Client: Which surface of the target, a DUF551 domain-containing protein from Morganellaceae, does this 70-residue minibinder cover?

Target: MKGLNFKNQTDRGEHLMQGTNWVKCSDQYPDNCEFILFCAGGKTRAGWMLTLGGEFYDIKSGKWFDETEVSHWCDLPLPPMPEGE

Starting binder: QRERKRRLIERLLRRAIEQFRERFPEFDPELRELALRGIENFARRMARLMGGVDPEEIVEFVREEFRKML

The predicted pose of the binder on its target:
């Protein structure tokens, strides 16, 4: 019965955690050469999957992660379009 | 066929560069350097795995395309 009044805080927190639609790699891998976020080594990383080799590349560290080391990924949205241009 | 593979690789890499540019403005020199180095390493690995295409030639393609799109 309690906790029903966390609307704005829950929306913000849920938006941050749920606004990135994490996909389990066990369900689906990203497309080849698509720039994405992925989870490996306890970190959120950014880069690409090379689907032919079953590996993800982290652009910041320059490291390759085998697909078994990556739990989740998600697409990056385009920037919002400015209104009233 | 080598030419077909090469064209496929080039198309994929061009899309990857475009996607990156759309999401990250080119105003940060450090991000630009990381992106260029990253797409070169990615392209080299892809060329080696696919075989029948020269990784060095693919890396040169990436460098040229990245320069054009920035």
């Amino acid at each position: 019965m309690k906790g029903l009044n966390f609307k704005n805080q829950t929306d913000r927190g849920e938006h941050l955690m749920q606004g990135t639609n994490w996909v389990k790699c066990s369900d689906q891998y990203p497309d080849n050469c698509e720039f994405i976020l992925f989870c490996a080594g306890g970190k959120t990383r950014a880069g690409w999957m090379l689907t032919l080799g079953g590996e993800f590349y982290d652009i910041k560290s320059g490291k390759w992660f085998d697909e078994t080391e990556v739990s989740h990924w998600c697409d990056l949205p385009l920037p919002p379009m400015p209104e009233g241009e | 066929q080598r030419e077909r593979k090469r064209r496929l690789i080039e198309r994929l890499l061009r899309r990857a560069i475009e996607q990156f540019r759309e999401r990250f403005p080119e105003f940060d020199p450090e991000l630009r350097e990381l992106a260029l180095r990253g797409i070169e390493n990615f392209a080299r690995r892809m060329a080696r795995l696919m075989g029948g295409v020269d990784p060095e030639e693919i890396v040169e393609f990436v460098r040229e395309e990245f320069r054009k799109m920035l």

Consultant: Two binder helices cover the target's strand residues Trp48, Leu50, Glu55, Tyr57 and Trp64, along with loops bearing Cys33, Phe35 and Leu76. All structures and binding outcomes here are computed, not measured.

Client: What do R37M and F42Y do together?

Consultant: They make a far poorer predicted binder, with no reliable placement on the target. Originally, binder Arg37 grazes target Tyr57, while binder Phe42 nestles among target Cys33, Trp48, Met49, Leu50 and Trp64. Tyrosine's extra hydroxyl may not fit there, but the edits cannot be separated.

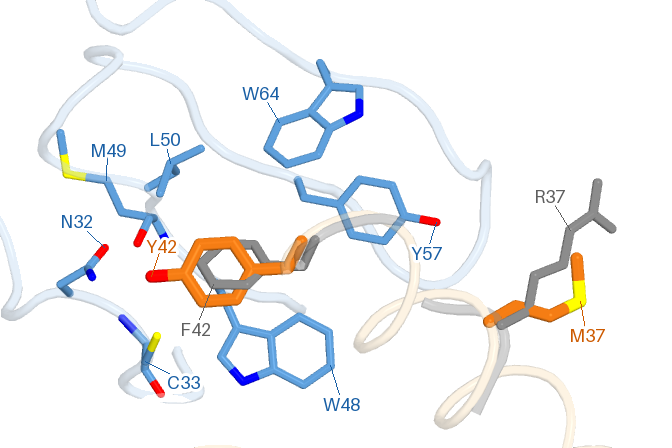
F42Y and R37M overlaid on the earlier pose near target Trp48 and Tyr57, with old side chains gray, new ones orange and target residues blue. These views use one predicted model apiece and draw its polar contacts as dashes; some don't hold up in repeat predictions, and the text doesn't count them.

Client: And R45M?

Consultant: This variant is expected to be a much weaker binder. Binder Arg45 lies against target Leu50 and Trp64 and forms a salt bridge with Glu55. With methionine, no dependable complex emerges, plausibly because it cannot supply the charge.

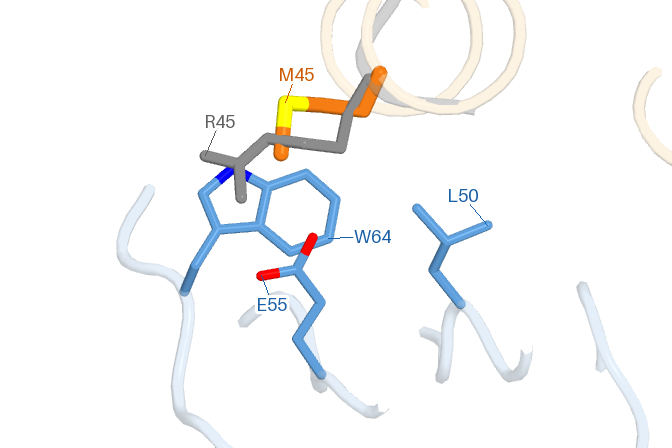
R45M on the earlier pose, beside target Leu50, Glu55 and Trp64.

Client: What about Q19I with R45Q?

Consultant: That is a far poorer predicted binder, and its position is uncertain. Binder Gln19 touches target Glu34 and hydrogen-bonds to the Phe35 backbone. Isoleucine's side chain cannot make that bond, and glutamine at 45 cannot form a salt bridge; either loss could matter.

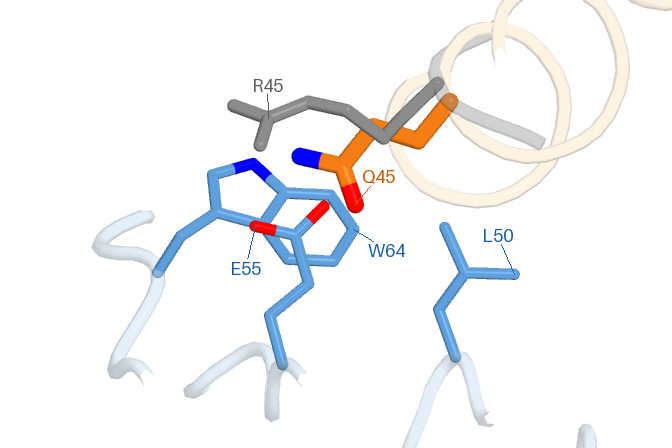
R45Q on the earlier pose, beside target Leu50, Glu55 and Trp64.

Client: How does M50N fare?

Consultant: It is a poorer predicted binder. Binder Met50 rests against target Leu52, which the shorter, polar asparagine hardly reaches. That spot seems to prefer a greasy partner.

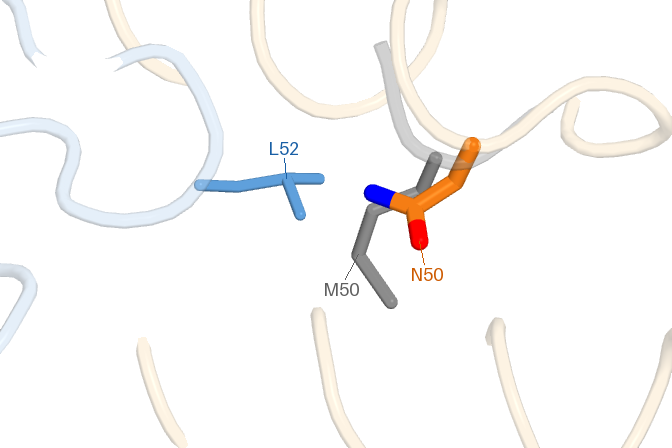
M50N beside target Leu52.

Client: What happens with F24W?

Consultant: Predicted binding is about the same, so the starting design remains the running best. In the binder's loop, Phe24 contacts target Phe35 and Leu76, whereas tryptophan finds no lasting partner. Binder Gln19 also loses target Glu34, but binder Leu34 gains target Lys60, perhaps compensating.

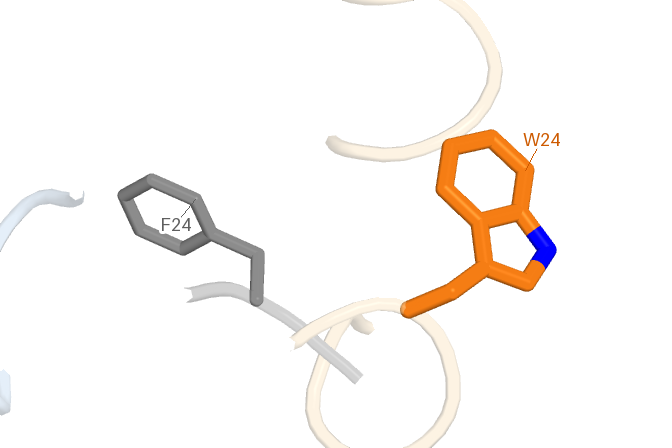
F24W, with the old binder overlaid on the new pose and no target residue close enough to draw.

Client: And A16L with L34D?

Consultant: The pair makes a comparable predicted binder and is not kept. Binder Ala16 touches target Cys33; leucine also reaches Trp48, and neighboring binder residues gain contacts. Meanwhile, aspartate at 34 largely gives up leucine's contact with target Ile59. A gain and a loss may cancel.

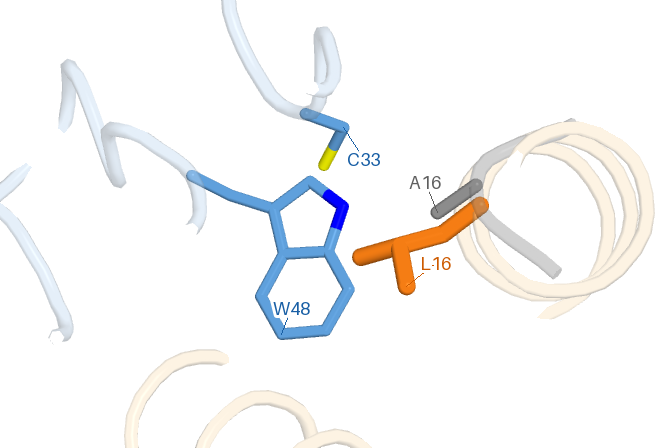
A16L beside target Cys33 and Trp48.

Client: What about R45K with L49F?

Consultant: Expected binding is essentially unchanged, and neither is kept. Lysine retains the bridge to target Glu55 and the contacts with Leu50 and Trp64. Phenylalanine at 49 still meets target Leu52 but trades Leu50 for Gly53.

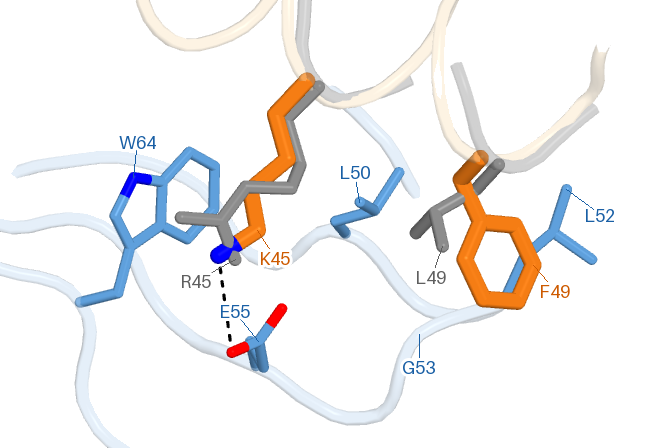
R45K and L49F near target Leu50, Leu52, Glu55 and Trp64.

Client: How do Q19R and G38M do?

Consultant: Together they give a far poorer predicted binder, without a trustworthy arrangement. Arginine could disrupt binder Gln19's hydrogen bond to the target backbone. Methionine adds bulk where binder Gly38 just skims target Trp48, Tyr57 and Ile59.

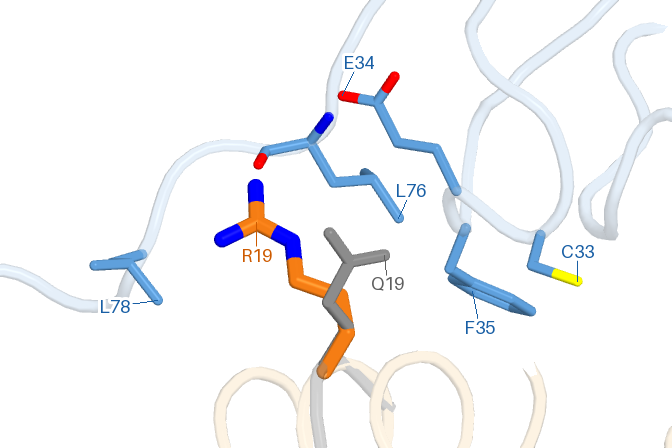
Q19R on the earlier pose, near target Cys33, Glu34 and Phe35.

Client: And G38M alone?

Consultant: It too is expected to be a much weaker binder, so this edit suffices for a large loss. No reliable complex is modelled. Glycine's faint contacts probably mark a close approach of the second helix, with little room for a side chain.

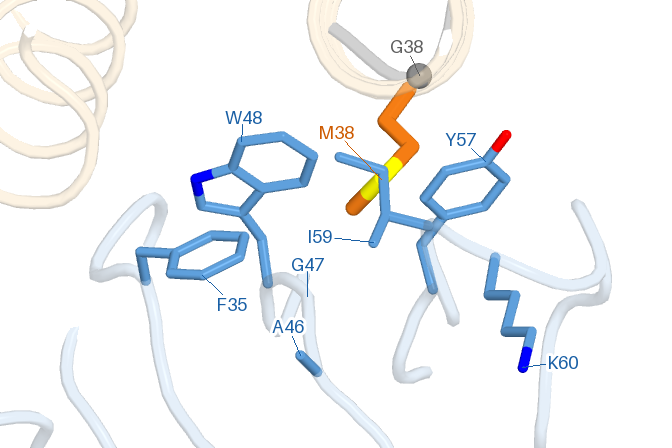
G38M on the earlier pose, near target Trp48, Tyr57 and Ile59.

Client: And A16L alone?

Consultant: It is a better predicted binder and becomes the running best. Leucine spans target Cys33 and Trp48, apparently filling space that alanine leaves open. Binder Arg15 gains a salt bridge to target Glu34, binder Gln19 a hydrogen bond to target Cys33's backbone, and binder Arg23 contact with target Phe35. This suggests that L34D offsets the benefit in the earlier pair.

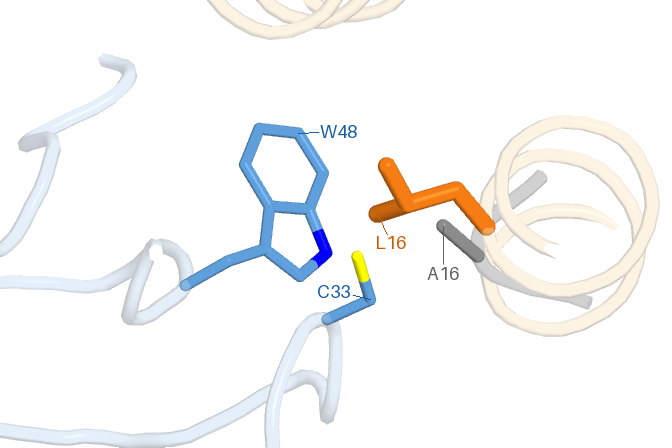
A16L with target Cys33 and Trp48.

Client: With Leu16 carried forward, what does M46L do?

Consultant: The result is a poorer predicted binder. Both side chains touch target Leu50. Elsewhere, binder Leu12 loses target Cys33 while binder Phe24 picks up target Leu76. These contacts do not clearly explain the decline.

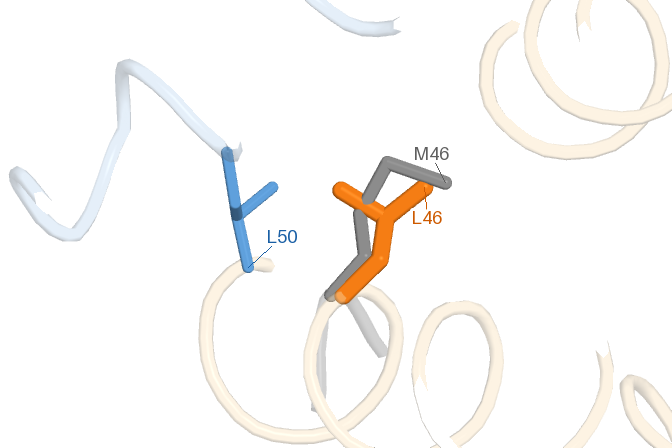
M46L beside target Leu50.

Client: What about G38Y?

Consultant: A much weaker binder is expected, with no convincing placement. Binder Gly38 only brushes target Trp48 and Tyr57 here, and a tyrosine ring, like methionine, probably crowds them.

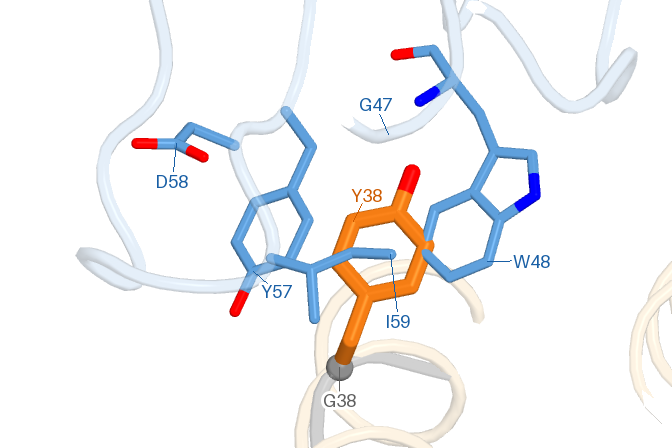
G38Y on the earlier pose, near target Trp48, Tyr57 and Ile59.

Client: How does E26R fare?

Consultant: It is a poorer predicted binder. Binder Glu26, in the loop, has no consistent target partner, while arginine reaches target Pro79. The added contact leaves the loss unexplained.

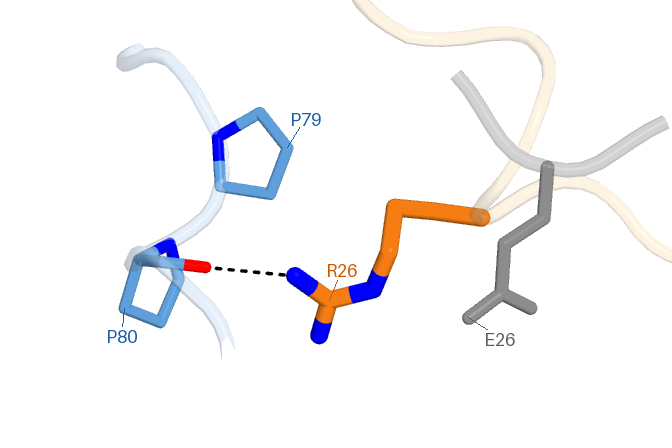
E26R near target Pro79 and Pro80, with the old binder overlaid on the new pose.

Client: And F20V with R45M?

Consultant: This variant is expected to be a far weaker binder. The smaller valine loses binder Phe20's contact with target Phe35. Methionine at 45 keeps target Trp64 but loses Leu50 and the Glu55 bridge. Since R45M is costly alone, valine's share is unclear.

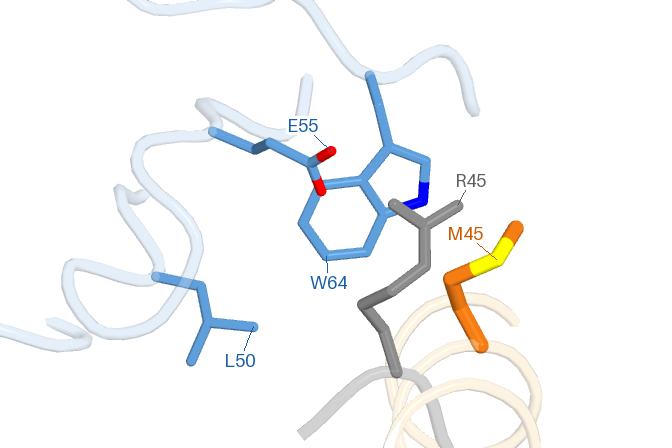
R45M near target Leu50, Glu55 and Trp64.

Client: What does R45V give?

Consultant: A far poorer predicted binder, which cannot be placed reliably. Valine is short and uncharged, so it presumably replaces neither arginine's reach across target Leu50 and Trp64 nor its pairing with Glu55.

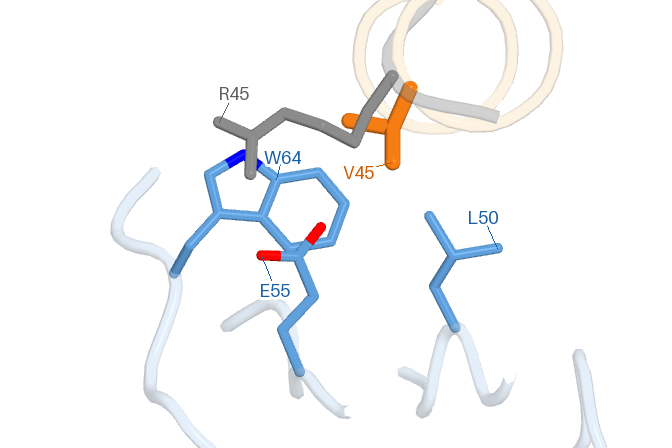
R45V on the earlier pose, beside target Leu50, Glu55 and Trp64.

Client: What about L12E with F42S?

Consultant: That is a far better predicted binder and the new running best. Binder position 12 trades contact with target Cys33 for a hydrogen bond to Asn32. Binder Ser42 surrenders phenylalanine's broad packing, but keeps target Leu50 and hydrogen-bonds to Trp48.

Elsewhere, binder Arg15 bonds to target Asn32's backbone, and binder Phe24 and Pro25 gain target Leu76 and Pro79, respectively. Binder Leu34 and Asn41 let go of target Ile59 and Tyr57. The binder may be settling toward the Asn32 and Pro79 loops, though neither edit can be credited alone.

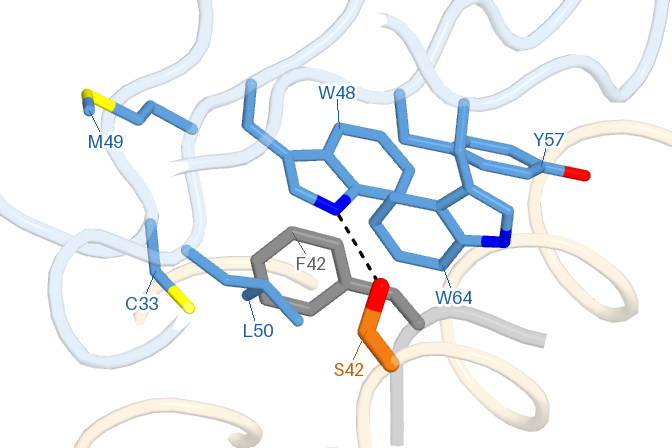
F42S among target Cys33, Trp48, Leu50, Tyr57 and Trp64.

Client: On that design, what does R45K do?

Consultant: It is expected to be a weaker binder and is not kept. Lysine preserves contact with target Leu50 and Trp64 and the Glu55 bridge, and binder Asn41 regains its hydrogen bond to target Tyr57. The contacts therefore do not explain arginine's advantage.

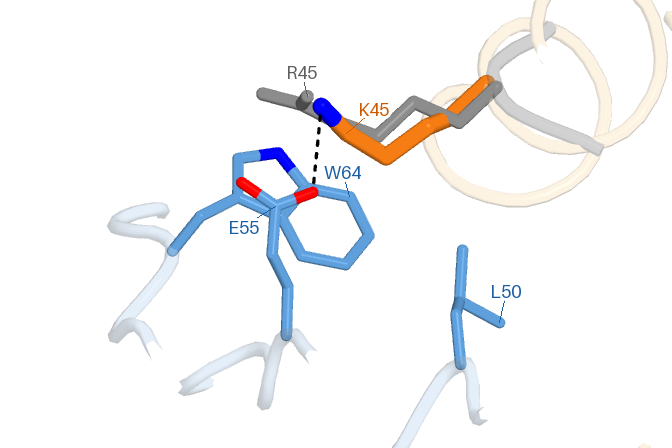
R45K beside target Leu50, Glu55 and Trp64.

Client: Which design is best overall?

Consultant: The one carrying L12E, A16L and F42S, a far better predicted binder than the start, with a confidently modelled interface: QRERKRRLIERELRRLIEQFRERFPEFDPELRELALRGIENSARRMARLMGGVDPEEIVEFVREEFRKML

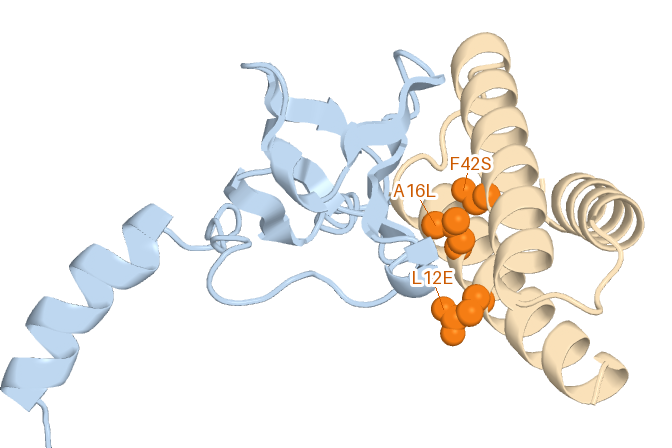
The final complex, with the target pale blue, the binder pale orange and the side chains changed by L12E, A16L and F42S as orange spheres.

Client: So what does this target want from a binder?

Consultant: On the binder's first helix, the predictions favor leucine at 16 against target Cys33 and Trp48. Around it, polar Glu12, Arg15 and Gln19 engage the target loop from Asn32 to Phe35. Binder Phe20, Arg23 and the loop's Phe24 together cover target Phe35 and Leu76.

On the second helix, they favor glycine at 38, small hydrogen-bonding serine at 42 in company with Glu12, and methionines at 46 and 50 against target Leu50 and Leu52. Position 45 does best with a long, positive side chain facing target Glu55, preferably arginine.

They disfavor bulk at 38, uncharged residues at 45, leucine at 46, asparagine at 50 and arginine at 26.